A binder for this site on an Arthrobacter EthD family reductase faces a mixed surface, where aromatic and aliphatic side chains lie among acidic ones. The chemical problem is to cover the nonpolar parts without cutting the charged and polar groups off from water or from other partners.

Target sequence: MYKLIFVTKRKAGLSQEEYFQHYAEVHFPLATAIPGLISYNQMPIVHGAWYGSDSFPDYDAVSEYTFESKEAADLAYASPEGIALNEDTGEFIDWDTVLTIPVEVNQSHTAAKHWVKNRVHQE

Starting binder, a helical miniprotein of 86 residues: SKNLTKEERIYLFARLFKLAIDAINAKQYKLSKEALIEIGKYMPVDMARYILRNMVAAQEDPKDKAYVEKLAKEALEEIEREHAKQ

Computed backbone of the complex, before any changes:
Amino acid sequence: MYKLIFVTKRKAGLSQEEYFQHYAEVHFPLATAIPGLISYNQMPIVHGAWYGSDSFPDYDAVSEYTFESKEAADLAYASPEGIALNEDTGEFIDWDTVLTIPVEVNQSHTAAKHWVKNRVHQE
Amino acid sequence: SKNLTKEERIYLFARLFKLAIDAINAKQYKLSKEALIEIGKYMPVDMARYILRNMVAAQEDPKDKAYVEKLAKEALEEIEREHAKQ
């Protein structure tokens, strides 16, 4: 698994509200149309919430794209859909400040949620 | 010329961008530079700057990184000159 993580800030002249509306309503459908995409997450930054920590005080969001490989990601971004996605990026994101963090997934774990509320009643 | 439809521009852009990626991965840096200069006629300068910055950052070998950084700077200057003619 290969992931592209982007840390982004809104383009000058936009409010946070305008940024997140465009992100959710326009950018999300364009992002999910790119070929070979396994998963995609839009993650607003929660400033100062972790022990008062804030490493990205002027940033608005983190995007996470997952592909099978680097080669799959390269093909996705070179596709017509990928070009359209990046043209839309320029409508609301400040290109000059985008941080791009390619990573591999070494190990992955998802804990099972235990839901004890009233489930014993139904069985 | 300048009379491409939006669809024709996206298609040409995608083909040239794939060429640029394939060339950089094969260490054919001059070919990648030429493809990116051609694409740069159709993209905003700040987007071109982002792409070039990330191509430099992707280089693991310090000699390759230094060389790609030089070529990226030259490509950006040419793209800026082309936009200034508009």
């Amino acid at each position: 698994m290969y992931k592209l993580i982007f840390v982004t800030k809104r383009k000058a002249g936009l409010s946070q509200e305008e940024y997140f509306q465009h992100y959710a309503e326009v950018h999300f459908p364009l992002a999910t149309a790119i070929p070979g995409l396994i998963s995609y997450n839009q993650m607003p930054i929660v400033h100062g919430a972790w022990y008062g920590s804030d490493s990205f005080p002027d940033y608005d969001a983190v995007s996470e794209y997952t592909f099978e490989s680097k080669e799959a990601a390269d093909l996705a971004y070179a596709s017509p859909e990928g070009i359209a996605l990046n043209e839309d990026t320029g409508e609301f994101i400040d290109w000059d400040t985008v941080l791009t963090i390619p990573v591999e997934v070494n190990q992955s774990h998802t804990a099972a949620k235990h839901w004890v509320k009233n489930r014993v009643h139904q069985e | 010329s300048k009379n491409l439809t939006k669809e024709e521009r996206i298609y040409l852009f995608a083909r040239l961008f794939k060429l640029a990626i394939d060339a950089i991965n094969a260490k054919q840096y001059k070919l990648s530079k030429e493809a990116l200069i051609e694409i740069g006629k159709y993209m905003p300068v700040d987007m071109a700057r982002y792409i070039l910055r990330n191509m430099v950052a992707a280089q693991e070998d310090p000699k390759d990184k230094a060389y790609v950084e030089k070529l990226a700077k030259e490509a950006l200057e040419e793209i800026e000159r082309e936009h200034a003619k508009q």

The binder's helix 1 lies along the target from Asp74 to Glu87, while its helix 3 meets the region around target Trp95. Each mutant carries substitutions made in the parent, meaning the best binder so far. All structures and effects described here come from computer predictions assessed at the interface, not from measurements.

Problem: What does F13A+R49K+R53L do to the starting binder?

Solution: Predicted affinity is much lower, and the mutant cannot be placed reliably on the target. In the parent, Phe13 covers target Ile83, Arg49 pairs with target Asp96, and Arg53 hydrogen-bonds to the backbone of target Trp95 and Val98. Lysine keeps the charge, but alanine removes a ring and leucine has no side-chain donor. Their separate costs are unknown.

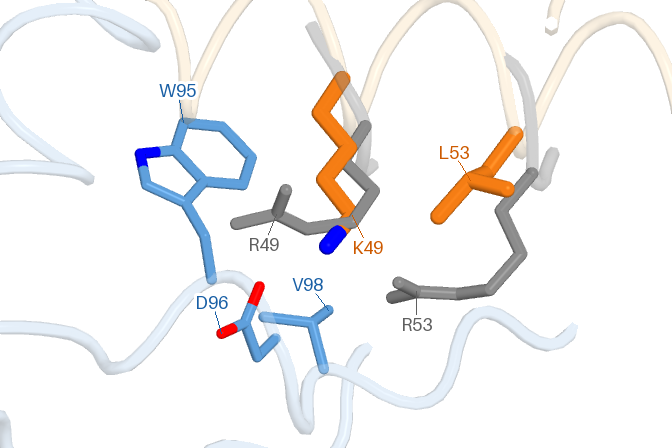
R53L and R49K are shown near target Trp95, Asp96 and Val98, with old side chains gray, new ones orange and target residues blue. Throughout, dashed lines are the polar contacts of just the one model drawn; a bond that most other predictions lack is treated as absent in the text.

Problem: How does I10W+R49S+Y50F compare with the parent?

Solution: It has lower predicted affinity and no dependable binding geometry. The parent's Ile10 fits against target Pro80 and Ile83, where tryptophan may be too bulky. Serine cannot make the salt bridge to target Asp96, and phenylalanine lacks the hydroxyl with which binder Tyr50 can bond to target Thr100.

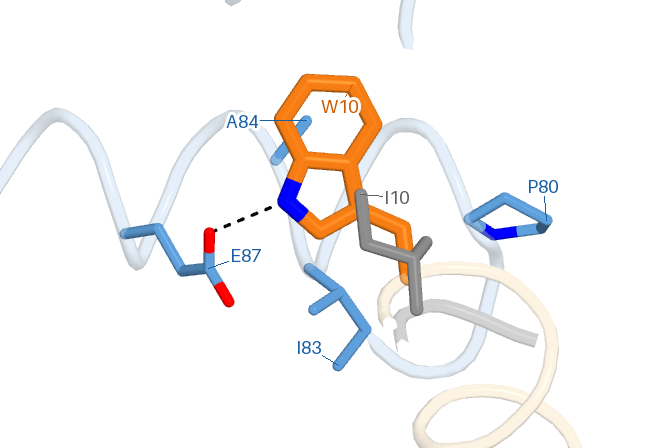
I10W is shown with target Pro80, Ile83, Ala84 and Glu87.

Problem: What follows from A14P+I21L+Y50D?

Solution: Predicted affinity falls sharply, leaving the new contacts uncertain. The parent's Ala14 sits against target Ser79 and Pro80, and its Ile21 against target Asp74. Proline may distort helix 1, while aspartate puts a charge where binder Tyr50 lays its ring on target Trp95 and Val98. The milder leucine substitution cannot be judged in this company.

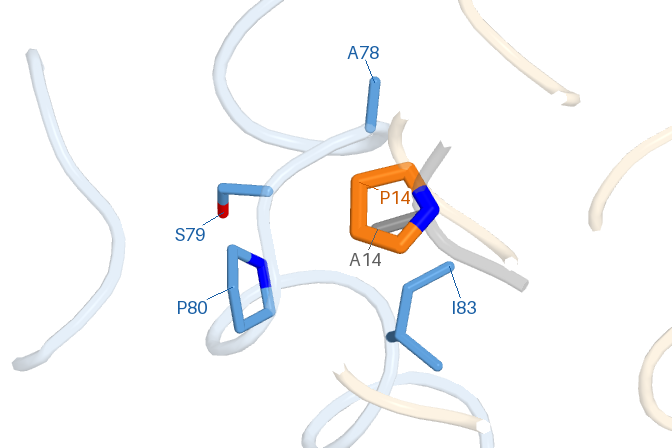
A14P is shown beside target Ala78, Ser79, Pro80 and Ile83.

Problem: How does the binder respond to A14Q+I21L+D46E?

Solution: Its predicted affinity is lower, and its position on the target is unresolved. Glutamine may crowd target Ser79 and Pro80, and glutamate lengthens the side chain that rests on target Trp95. Leucine also alters the branching next to target Asp74, so no single cause can be assigned.

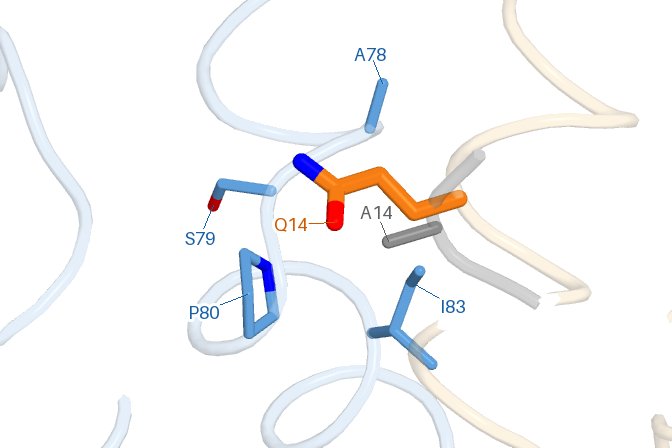
A14Q appears with target Ala78, Ser79, Pro80 and Ile83.

Problem: What is the effect of R49M alone?

Solution: The result is lower predicted affinity, without a trustworthy model of the complex. Methionine is long and flexible like arginine, but it has no charge to offer target Asp96. This suggests that the salt bridge from helix 3 is useful.

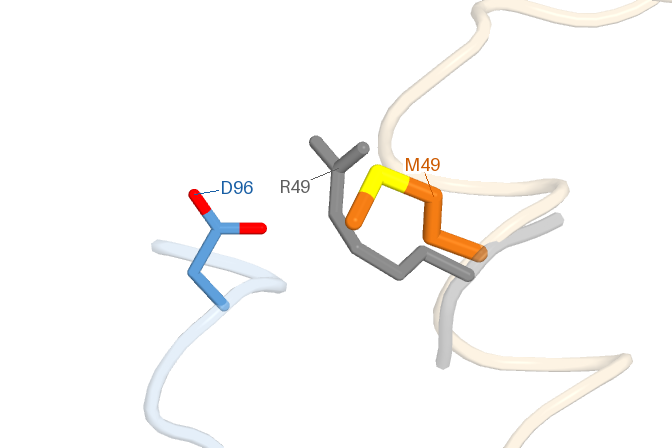
R49M is shown opposite target Asp96.

Problem: Where does M47R leave the binder?

Solution: Predicted affinity is essentially unchanged, and the parent is retained. Arginine touches target Asn86 and Trp95 from helix 3, just as methionine does. Its hydrocarbon stem probably stands in for methionine, while the added charge finds no salt-bridge partner.

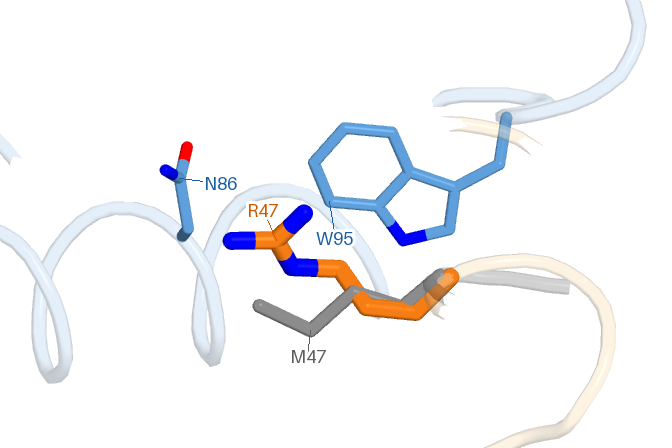
M47R is shown with target Asn86 and Trp95.

Problem: What happens with Y50L?

Solution: Predicted affinity is far lower, and no reliable complex emerges. The parent's Tyr50 does two jobs, lying against target Trp95 and Val98 and hydrogen-bonding to target Thr100. Leucine is shorter and has neither ring nor hydroxyl, so hydrophobic character alone seems insufficient.

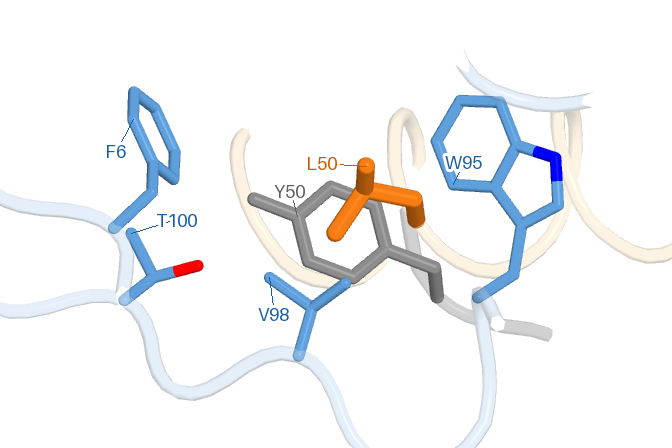
Y50L is shown among target Phe6, Trp95, Val98 and Thr100.

Problem: And what of Y50R at the same position?

Solution: This mutant also has much lower predicted affinity and an uncertain placement. Arginine offers reach and hydrogen-bond donors, but it is flexible and charged. The surface formed by target Trp95 and Val98 appears to prefer a neutral aromatic ring.

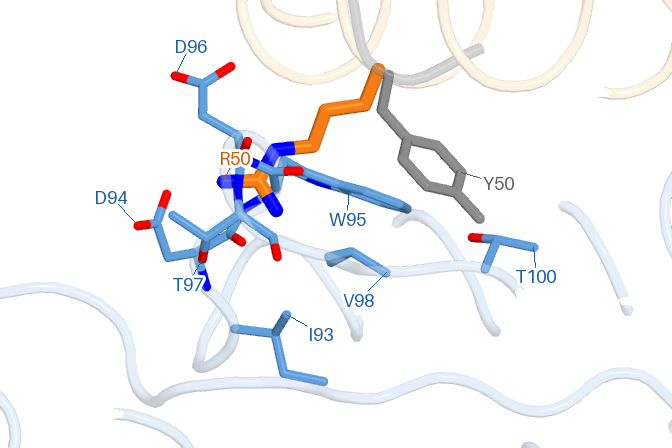
Y50R is laid onto the parent's pose near target Asp94, Trp95, Asp96, Val98 and Thr100.

Problem: What does M47Q do?

Solution: Predicted affinity is much higher, and this mutant becomes the parent. Glutamine keeps methionine's contact with target Trp95 and gives up the one with target Asn86. A neutral amide may suit these partly polar surroundings better than methionine or arginine, but the contacts themselves do not explain the gain.

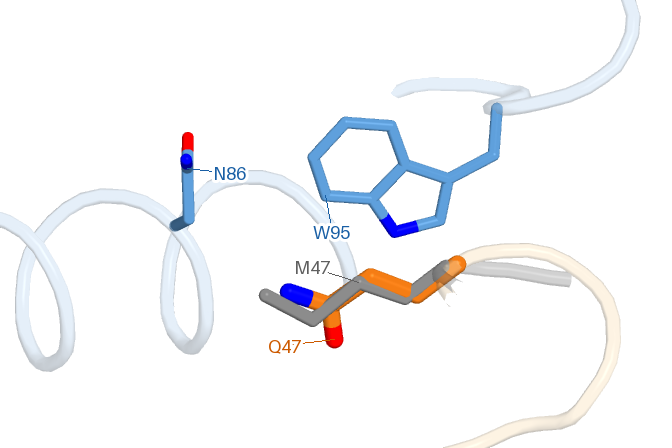
M47Q appears beside target Asn86 and Trp95.

Problem: With Gln47 in the binder, how does D46N+R49L+Y50F fare?

Solution: A large drop in predicted affinity follows, and the binding geometry is undetermined. Asparagine neutralizes the side chain beside target Trp95, leucine removes the charge facing target Asp96, and phenylalanine cannot hydrogen-bond to target Thr100. Losing these polar links together is a plausible cause, though the hydroxyl's own share is not isolated.

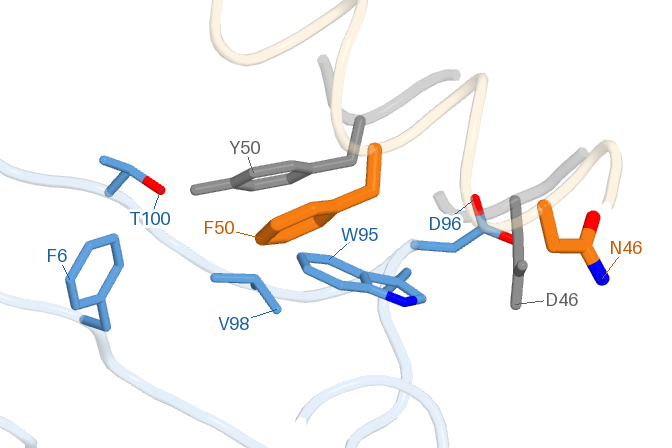
Y50F and D46N are laid onto the parent's pose with target Phe6, Trp95, Asp96, Val98 and Thr100.

Problem: What comes of I10N+A14Y+Y50H?

Solution: Predicted affinity ends up far below the parent's, with no credible arrangement on the target. Asparagine brings a polar group to the position facing target Pro80 and Ile83, and tyrosine needs much more room than alanine near target Ser79. Histidine keeps a ring at binder position 50 but may not reach target Thr100. Any of these could contribute.

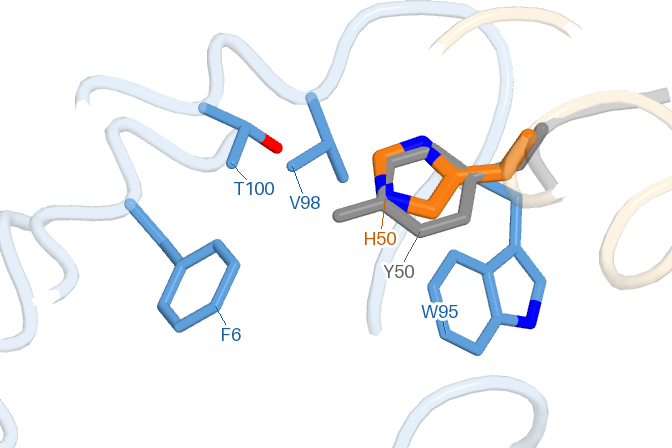
Y50H is shown with target Phe6, Trp95, Val98 and Thr100.

Problem: How does N25D affect the binder?

Solution: It makes predicted affinity much lower. The parent's Asn25, on helix 1, hydrogen-bonds to target Asp74. Aspartate has nearly the same shape but sets one negative charge close to another, so repulsion is the likely cause. An added packing contact between binder Arg49 and target Asp96 does not compensate.

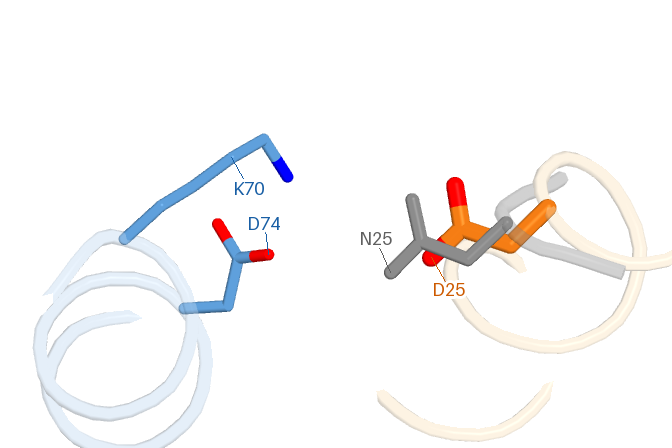
N25D is shown near target Lys70 and Asp74.

Problem: What is the outcome of D46M+Q47I+R53N?

Solution: Predicted affinity is greatly reduced, and the model cannot settle where the mutant sits. All three positions meet target Trp95 in the parent. Methionine and isoleucine replace polar side chains with greasy ones, while asparagine is probably too short to reproduce the bonds from binder Arg53 to the target backbone.

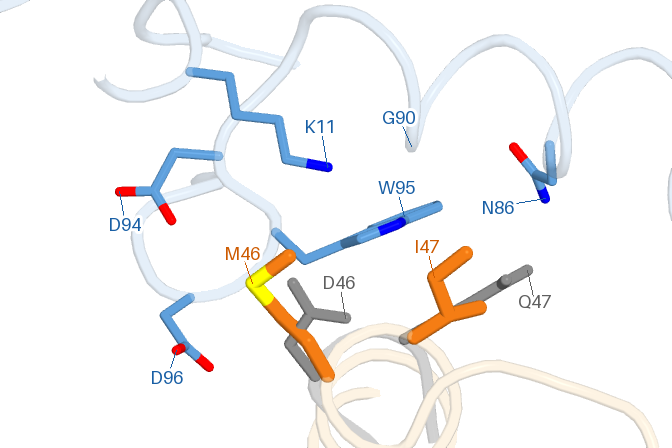
Q47I and D46M are laid onto the parent's pose near target Asn86, Gly90, Asp94, Trp95 and Asp96.

Problem: What changes with F17I?

Solution: Predicted affinity is lower. The parent's Phe17 spans target Tyr77, Ala78 and Ile83, whereas isoleucine misses Tyr77. Binder Ala14 also loses touch with target Ser79, and binder Asn25 loses its bond to target Asp74. The ring may therefore help to seat helix 1 as a whole.

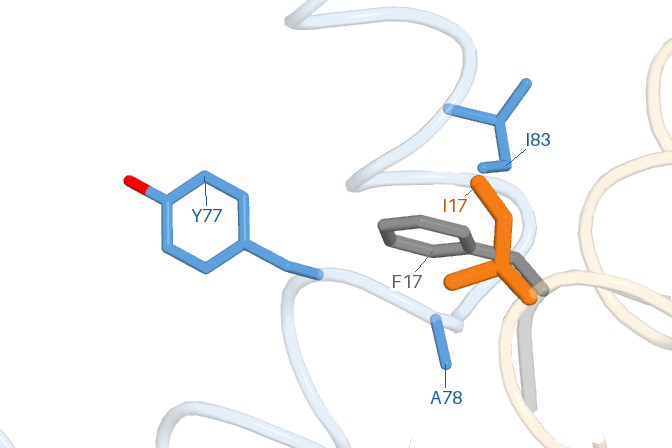
F17I is shown against target Tyr77, Ala78 and Ile83.

Problem: How does R9H+I21K+Q47L perform?

Solution: Its predicted affinity is much lower. Binder Lys21 gains a salt bridge to target Asp74, Leu47 still touches target Trp95, and Arg53 adds a bond to the backbone of target Asp96. However, binder His9 loses arginine's salt bridge to target Glu87, Ala14 leaves target Ser79 and Pro80, and Phe17 leaves target Tyr77. The new polar links apparently cannot offset a looser helix 1, and giving up Gln47 may add to the cost.

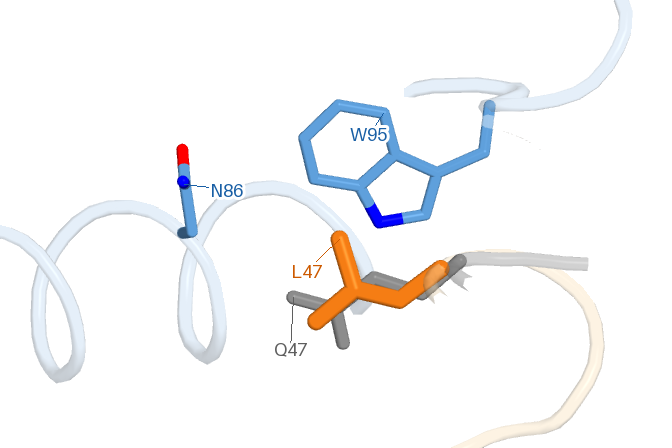
Q47L is shown with target Asn86 and Trp95.

Problem: What does R53E do on its own?

Solution: Predicted affinity drops steeply, and the mutant's contacts cannot be assigned. The parent's Arg53 hydrogen-bonds to the backbone of target Trp95 and Val98, presumably through their carbonyl oxygens. Glutamate cannot donate to these groups and may also be repelled by target Asp96.

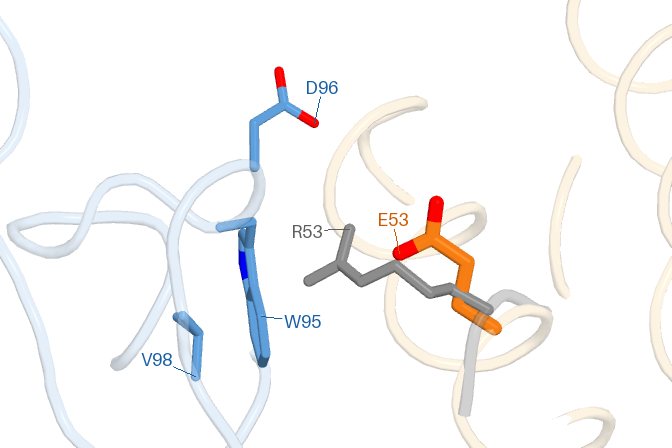
R53E appears near target Trp95, Asp96 and Val98.

Problem: What results from I21L+K33F+N54Q?

Solution: Predicted affinity is higher, and all three substitutions pass into the new parent. Binder Gln54 rests against target Thr100, which the shorter asparagine only grazes. Leu21 maintains the contact with target Asp74, although binder Asn25 loses its hydrogen bond there. Position 33, on helix 2, makes no lasting contact with the target as either lysine or phenylalanine. Glutamine's extra reach may help, but the gain belongs to the combination.

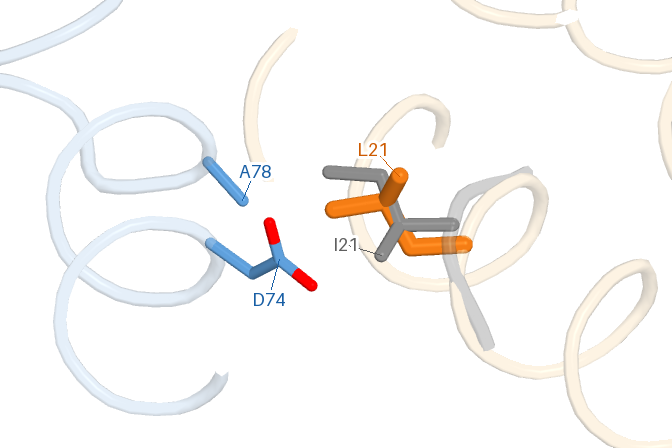
I21L is shown beside target Asp74 and Ala78.

Problem: How does K6Y+F17V+Y50V compare with this parent?

Solution: Predicted affinity is far lower, with no convincing bound structure. The parent's Lys6 only brushes target Glu87, but its Phe17 covers target Tyr77 and Ala78, and its Tyr50 engages target Trp95, Val98 and Thr100. Shrinking both rings to valine probably matters, in line with the single substitutions at those positions.

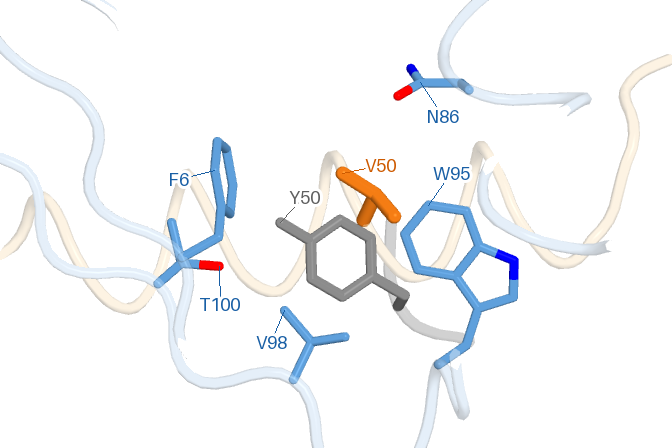
Y50V is shown among target Phe6, Asn86, Trp95, Val98 and Thr100.

The best design overall carries I21L+K33F+M47Q+N54Q. Its predicted affinity is much higher than that of the starting binder, and its interface is modelled with confidence.

Final sequence: SKNLTKEERIYLFARLFKLALDAINAKQYKLSFEALIEIGKYMPVDQARYILRQMVAAQEDPKDKAYVEKLAKEALEEIEREHAKQ

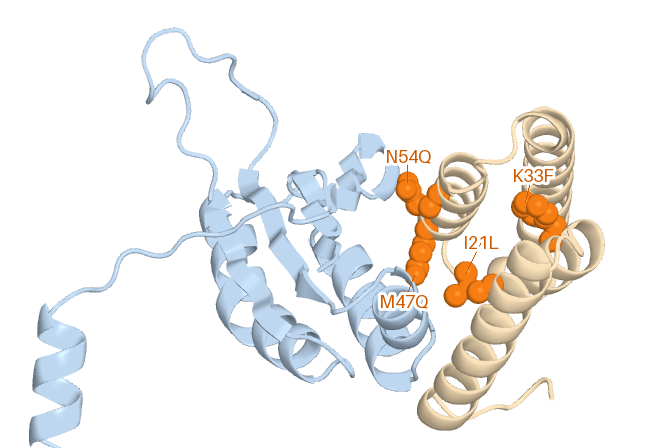
The final complex is shown with the target pale blue, the binder pale orange and the side chains that differ from the start as orange spheres.

The predictions favor a binder that meets this target with aromatic rings flanked by well-matched polar groups. On helix 3, that means tyrosine at position 50 for target Trp95, Val98 and Thr100, arginine at 49 for target Asp96, and arginine at 53 for the target backbone. Glutamine is preferred to methionine or arginine at 47. Glutamine at 54 reaches target Thr100, though it is supported only together with binder Leu21 and Phe33.

On helix 1, the predictions favor phenylalanine over isoleucine at 17, against target Tyr77 and Ala78. Combined substitutions give weaker support for keeping binder Arg9 opposite target Glu87, nonpolar Ile10 and Phe13 over target Ile83, and small Ala14 beside target Ser79 and Pro80. The clearest things to avoid are acidic side chains at binder positions 25 and 53, loss of the positive charge at 49, and non-aromatic replacements at 17 and 50.